The starting design is a 73-residue minibinder that lays two helices against an archaeal cytidylate kinase.

Target sequence: MRITISGPPGSGKTTVCKIVAERLDLDVIISGNIFRQMARESRMSLADFGRMCEADPEADRKLDERMVEIARCQDNIILEGRLTAYMLTRNHIPAFRVYMDADLDVRSVRVVEREGGTVEQRREEIMQREECEVRRYLKYYDIDIRDRSIYDLIVDTTYLTPSEVADRICEAAVEQNG

Starting binder sequence: SLTPEQRKERGKYTFKQVLIAAKQGNKKLFRKFYNMLKAIFESEEEFKEFMKDMAEEYGEDIVKAIEWLAAQQ

On binder helix 1, R10 forms a salt bridge with target E164 and a hydrogen bond to the Y159 backbone. Further along, Y13 rests on target T161 and P162, Q17 and I20 meet target V109, and Q24 reaches the target's G117 to V119 stretch. On helix 2, L29, F33 and M36 cover target V106, V109, V119 and Y159, while K32 pairs with target D103 and D105. Throughout, residues numbered above 100 are the target's and the rest are the binder's. Structures and binding changes alike come from a prediction model and its rating of the interface, not from experiments.

The first candidate changes R to L at position 10 and K to D at position 32, and is expected to be a much weaker binder. The model cannot place it reliably. Leucine cannot keep the salt bridge to target E164, and aspartate would face the acidic D103 and D105, so either edit could be responsible.

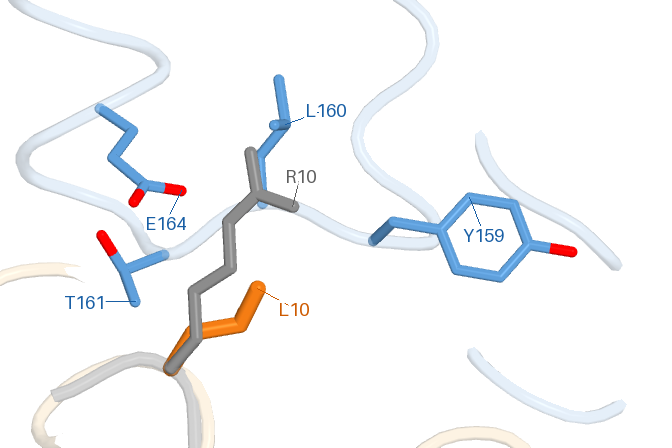
R to L at position 10, overlaid on the earlier pose, with the old side chain gray, the new one orange and target Y159, L160, T161 and E164 blue. Only one of the repeated predictions is pictured each time, with dashes for its possible hydrogen bonds; the discussion ignores those that don't recur across predictions.

Changing Q to D at position 24 gives a candidate that is superior by the score and becomes the working design. Aspartate gives up glutamine's hydrogen bonds to the target backbone at G117 and V119 but still touches V119. Elsewhere, I20 gains contact with target V112 and M36 with V106, suggesting that better seating outweighs the lost bonds.

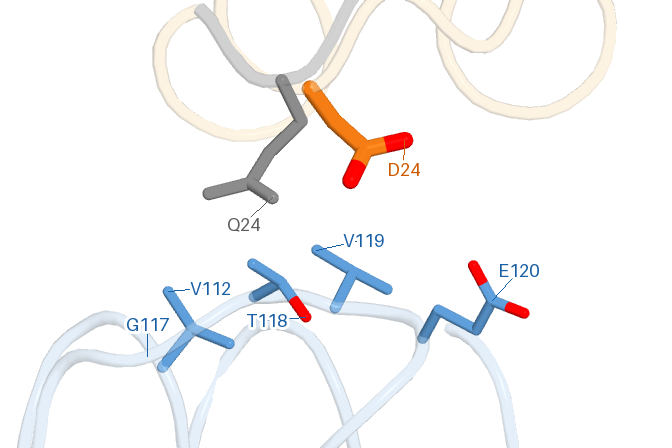
Q to D at position 24, beside target V112 and G117 to E120.

The next candidate combines E to M at position 9, Y to L at position 13 and D to E at position 24. It is inferior by the score and is set aside. E24 adds backbone hydrogen bonds to target V119 and E120, but L13 loses tyrosine's bond to R110 and its contact with P162, which may cost more.

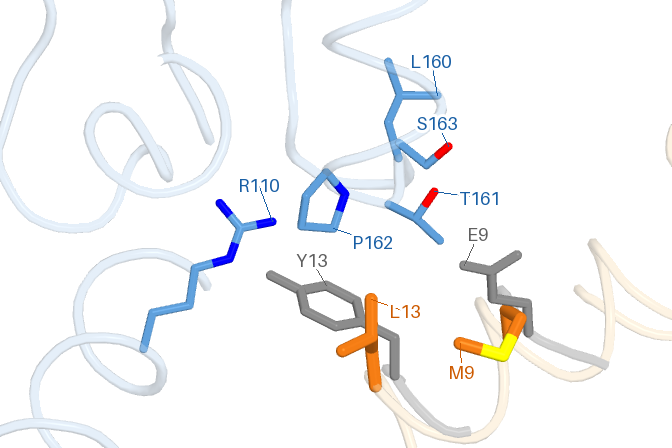
Y to L at position 13 and E to M at position 9, near target R110, T161 and P162.

With E to F at position 9, R to Y at position 10 and I to M at position 20, much weaker binding is expected. No dependable pose emerges. Losing the arginine that pairs with target E164 is a plausible cause, though the edits cannot be separated.

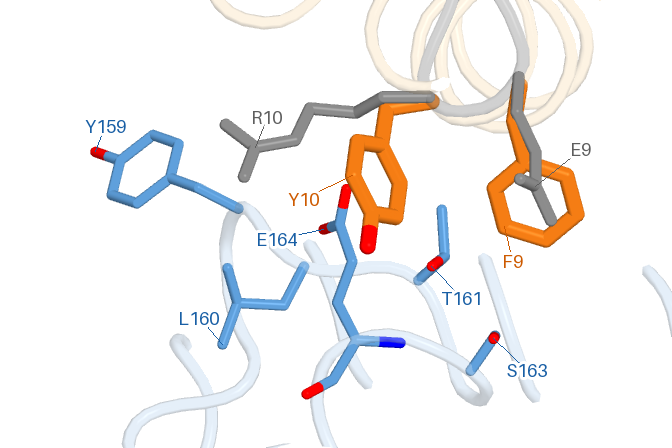
R to Y at position 10 and E to F at position 9, overlaid on the earlier pose near target Y159, T161 and E164.

Changing R to K at position 10, Y to G at position 13 and I to E at position 20 is far inferior by the score, and the placement is uncertain. Lysine preserves the charge, but glycine removes a ring and may loosen the helix, while glutamate would put an acid against target V109, V112 and E113.

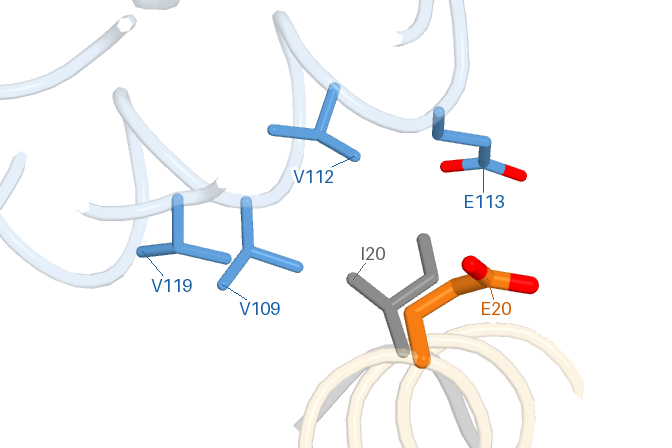
I to E at position 20, overlaid on the earlier pose near target V109, V112 and E113.

A candidate with E to L at position 9, K to G at position 16 and K to L at position 32 is expected to be a far weaker binder. Its pose is unresolved. E9 and K16 only graze the target, so likelier causes are the loss of K32's two salt bridges or a glycine within helix 1.

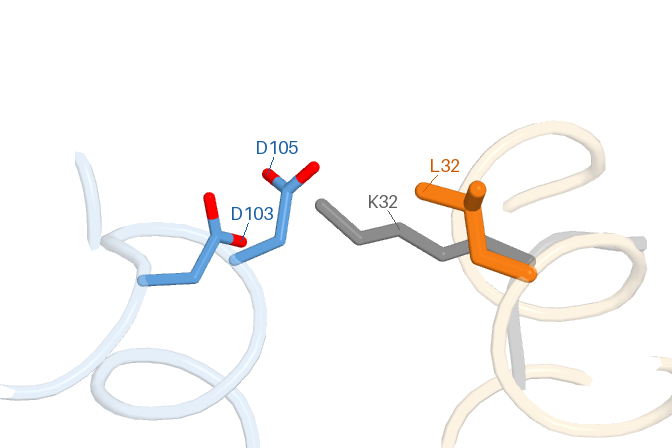
K to L at position 32, overlaid on the earlier pose beside target D103 and D105.

Pairing Q to A at position 17 with I to F at position 20 is far inferior by the score, with no trustworthy pose. Both original residues lie against target V109. Alanine may leave a gap there, and phenylalanine may be too bulky for isoleucine's place.

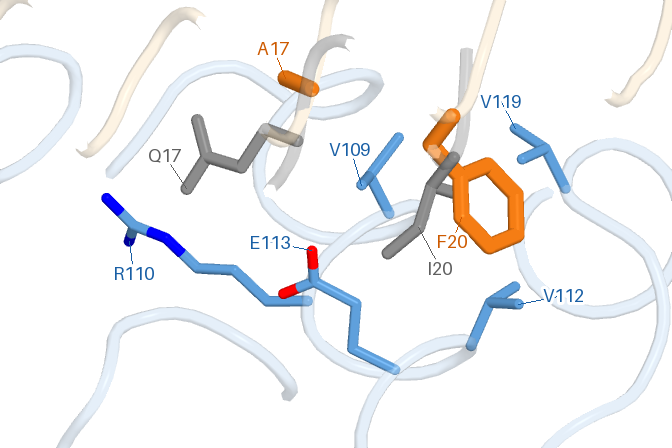
I to F at position 20 and Q to A at position 17, near target V109, R110, V112 and E113.

Changing Q to W at position 17 and L to F at position 29 is expected to give a stronger binder, and both edits enter the working design. Where glutamine meets only target V109, W17 spans V106, V109 and R110. F29 keeps leucine's contacts with target D105 and V119 and adds E120 and R123. Broader coverage by either ring, or both, probably helps.

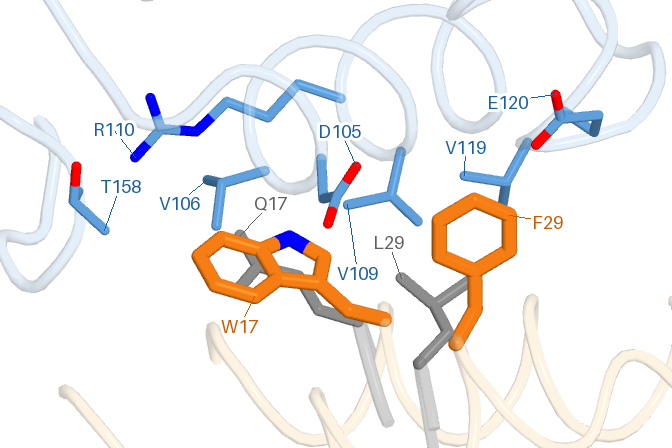
L to F at position 29 and Q to W at position 17, with target D105, V106, V109, R110, V119 and E120.

The candidate carrying A to K at position 22 and I to T at position 40 is superior by the score and is carried forward. Neither position contacts the target consistently, before or after. W17 gains a hydrogen bond to target E113, while Y13 loses its bond to R110 and F33 its contact with V106. These shifts do not clearly explain the gain.

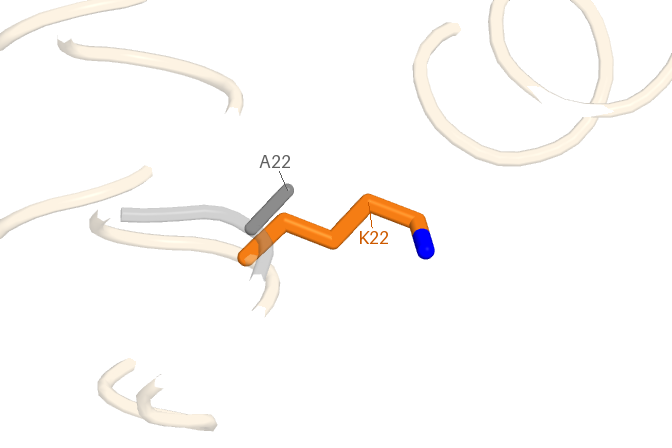
A to K at position 22, with no target residue near enough to draw.

After R to N at position 10 and F to W at position 29, a much weaker binder is expected. The model finds no convincing placement. Asparagine cannot replace the salt bridge to target E164, and tryptophan might crowd the site around V119.

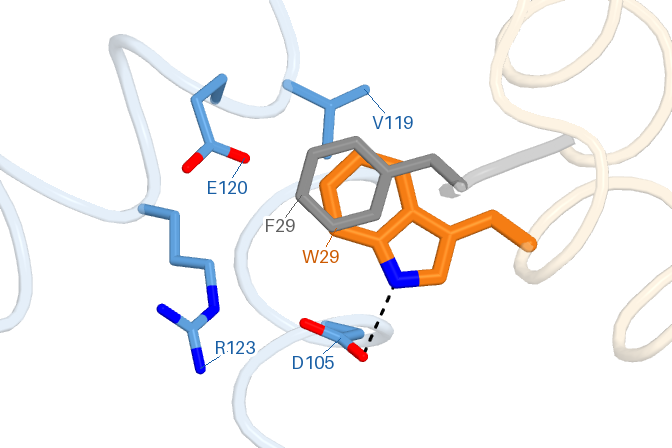
F to W at position 29, near target D105, V119, E120 and R123.

Together, W to Y at position 17, D to E at position 24 and F to Y at position 29 are superior by the score, and all join the working design. The tyrosines retain most of the ring contacts, with Y17 now hydrogen bonding to target R110 instead of E113, and Y29 to E120. E24 adds packing against target V119, and binder K28 gains a salt bridge with E120. Rings with polar tips appear to suit this mix of valines and charges, although no edit is tested alone.

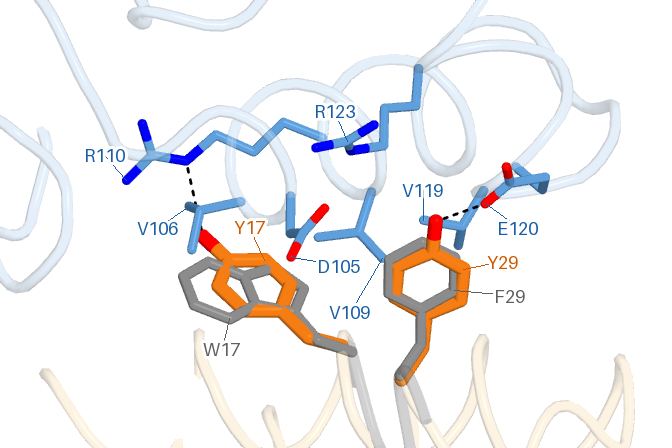
W to Y at position 17 and F to Y at position 29, with target V106, V109, R110, V119 and E120.

Changing E to Q at position 24 and K to I at position 32 is expected to weaken binding greatly. Q24 still bonds to the target backbone but no longer lies against T118 and V119. I32 only brushes target D105, forfeiting both of lysine's salt bridges, and K28's bridge to E120 also disappears. The lost charge pairs are a likely cause.

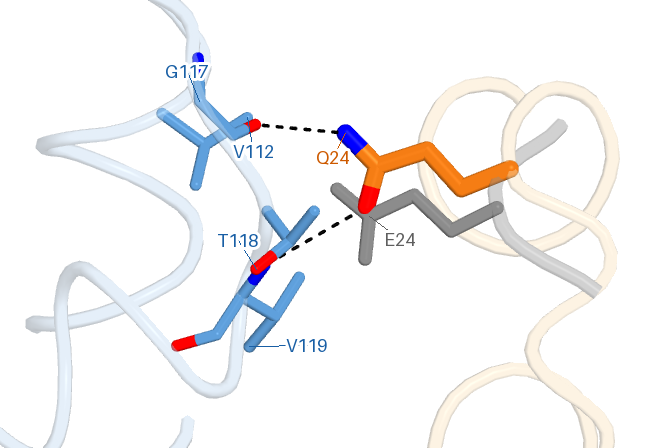
E to Q at position 24, beside target V112, G117, T118 and V119.

With K to R at position 8 and M to L at position 36, the candidate is far inferior by the score. Position 8 makes no lasting target contact in either form. L36 keeps target Y159 but loses V106, so methionine's reach may matter, though this is a small change for so large a drop.

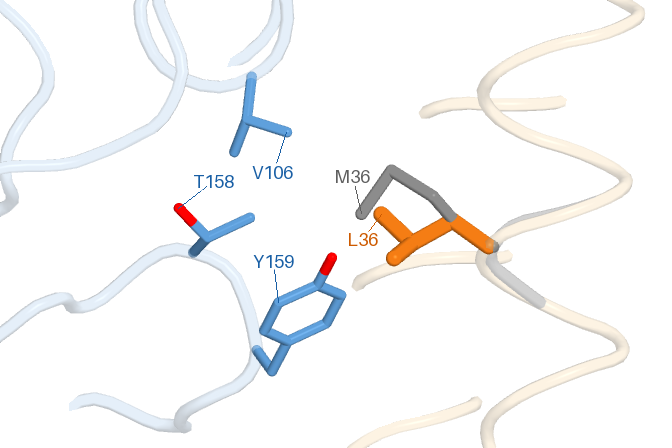
M to L at position 36, near target V106, T158 and Y159.

The single edit Y to K at position 29 is expected to make a much weaker binder. Lysine forms salt bridges with target D105 and E120, but it sits near the positive R123, and K28 loses its own bridge to E120. Repulsion and the missing ring seem to outweigh the new pairs.

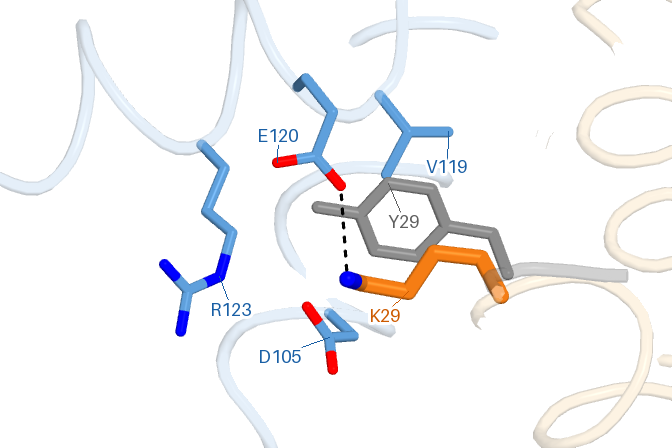
Y to K at position 29, among target D105, V119, E120 and R123.

Combining R to N at position 10, K to L at position 16 and Y to E at position 29 is far inferior by the score and leaves the pose undetermined. The arginine that pairs with target E164 is gone, and glutamate may be repelled by target D105 and E120.

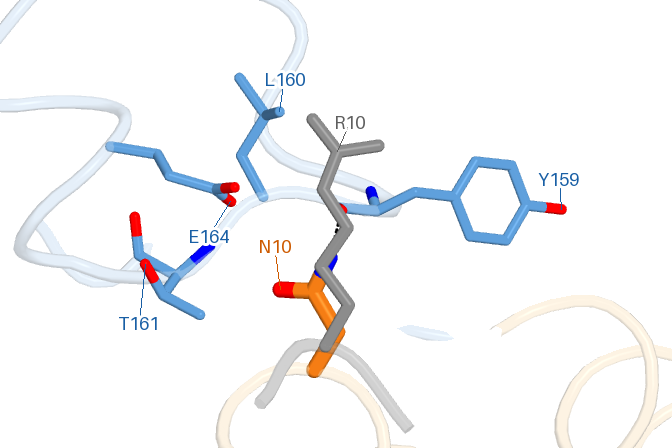
R to N at position 10, overlaid on the earlier pose near target Y159, L160, T161 and E164.

The best design overall is the working design carrying Y17, K22, E24, Y29 and T40. Its interface is modelled with confidence, and it is expected to be a much stronger binder than the starting design.

Final binder sequence: SLTPEQRKERGKYTFKYVLIAKKEGNKKYFRKFYNMLKATFESEEEFKEFMKDMAEEYGEDIVKAIEWLAAQQ

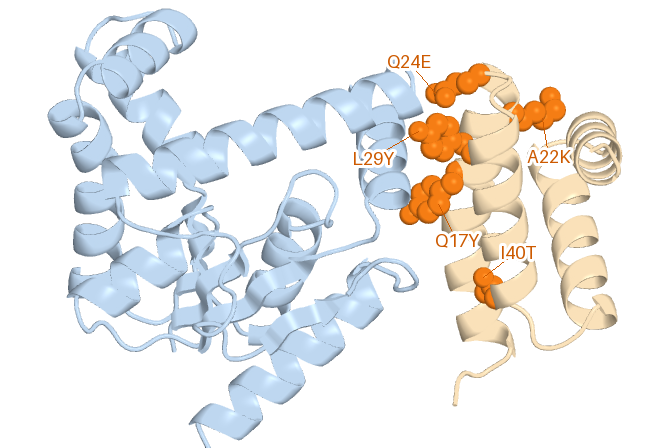
The final complex, with the target pale blue, the binder pale orange and side chains that differ from the start as orange spheres.

The predictions favor a binder that covers the target's valines and pairs with the acids around them. Aromatic residues at positions 17 and 29, tyrosines in the best design, supply packing along with hydrogen bonds to target R110 and E120. Nonpolar I20, F33 and M36 cover target V106, V109, V112 and Y159, while the Y13 ring lies over T161 and P162. At position 24, an acidic side chain beside target V119 is preferred to glutamine.

Positive charges are favored at R10, facing target E164, and K32, facing D103 and D105, with K28 adding a bridge to E120. Every candidate that replaces R10 or K32 fares far worse, though always alongside other edits. The predictions argue directly against lysine at position 29. Less certainly, they also argue against glycine in helix 1, replacing I20 and shortening the reach of M36.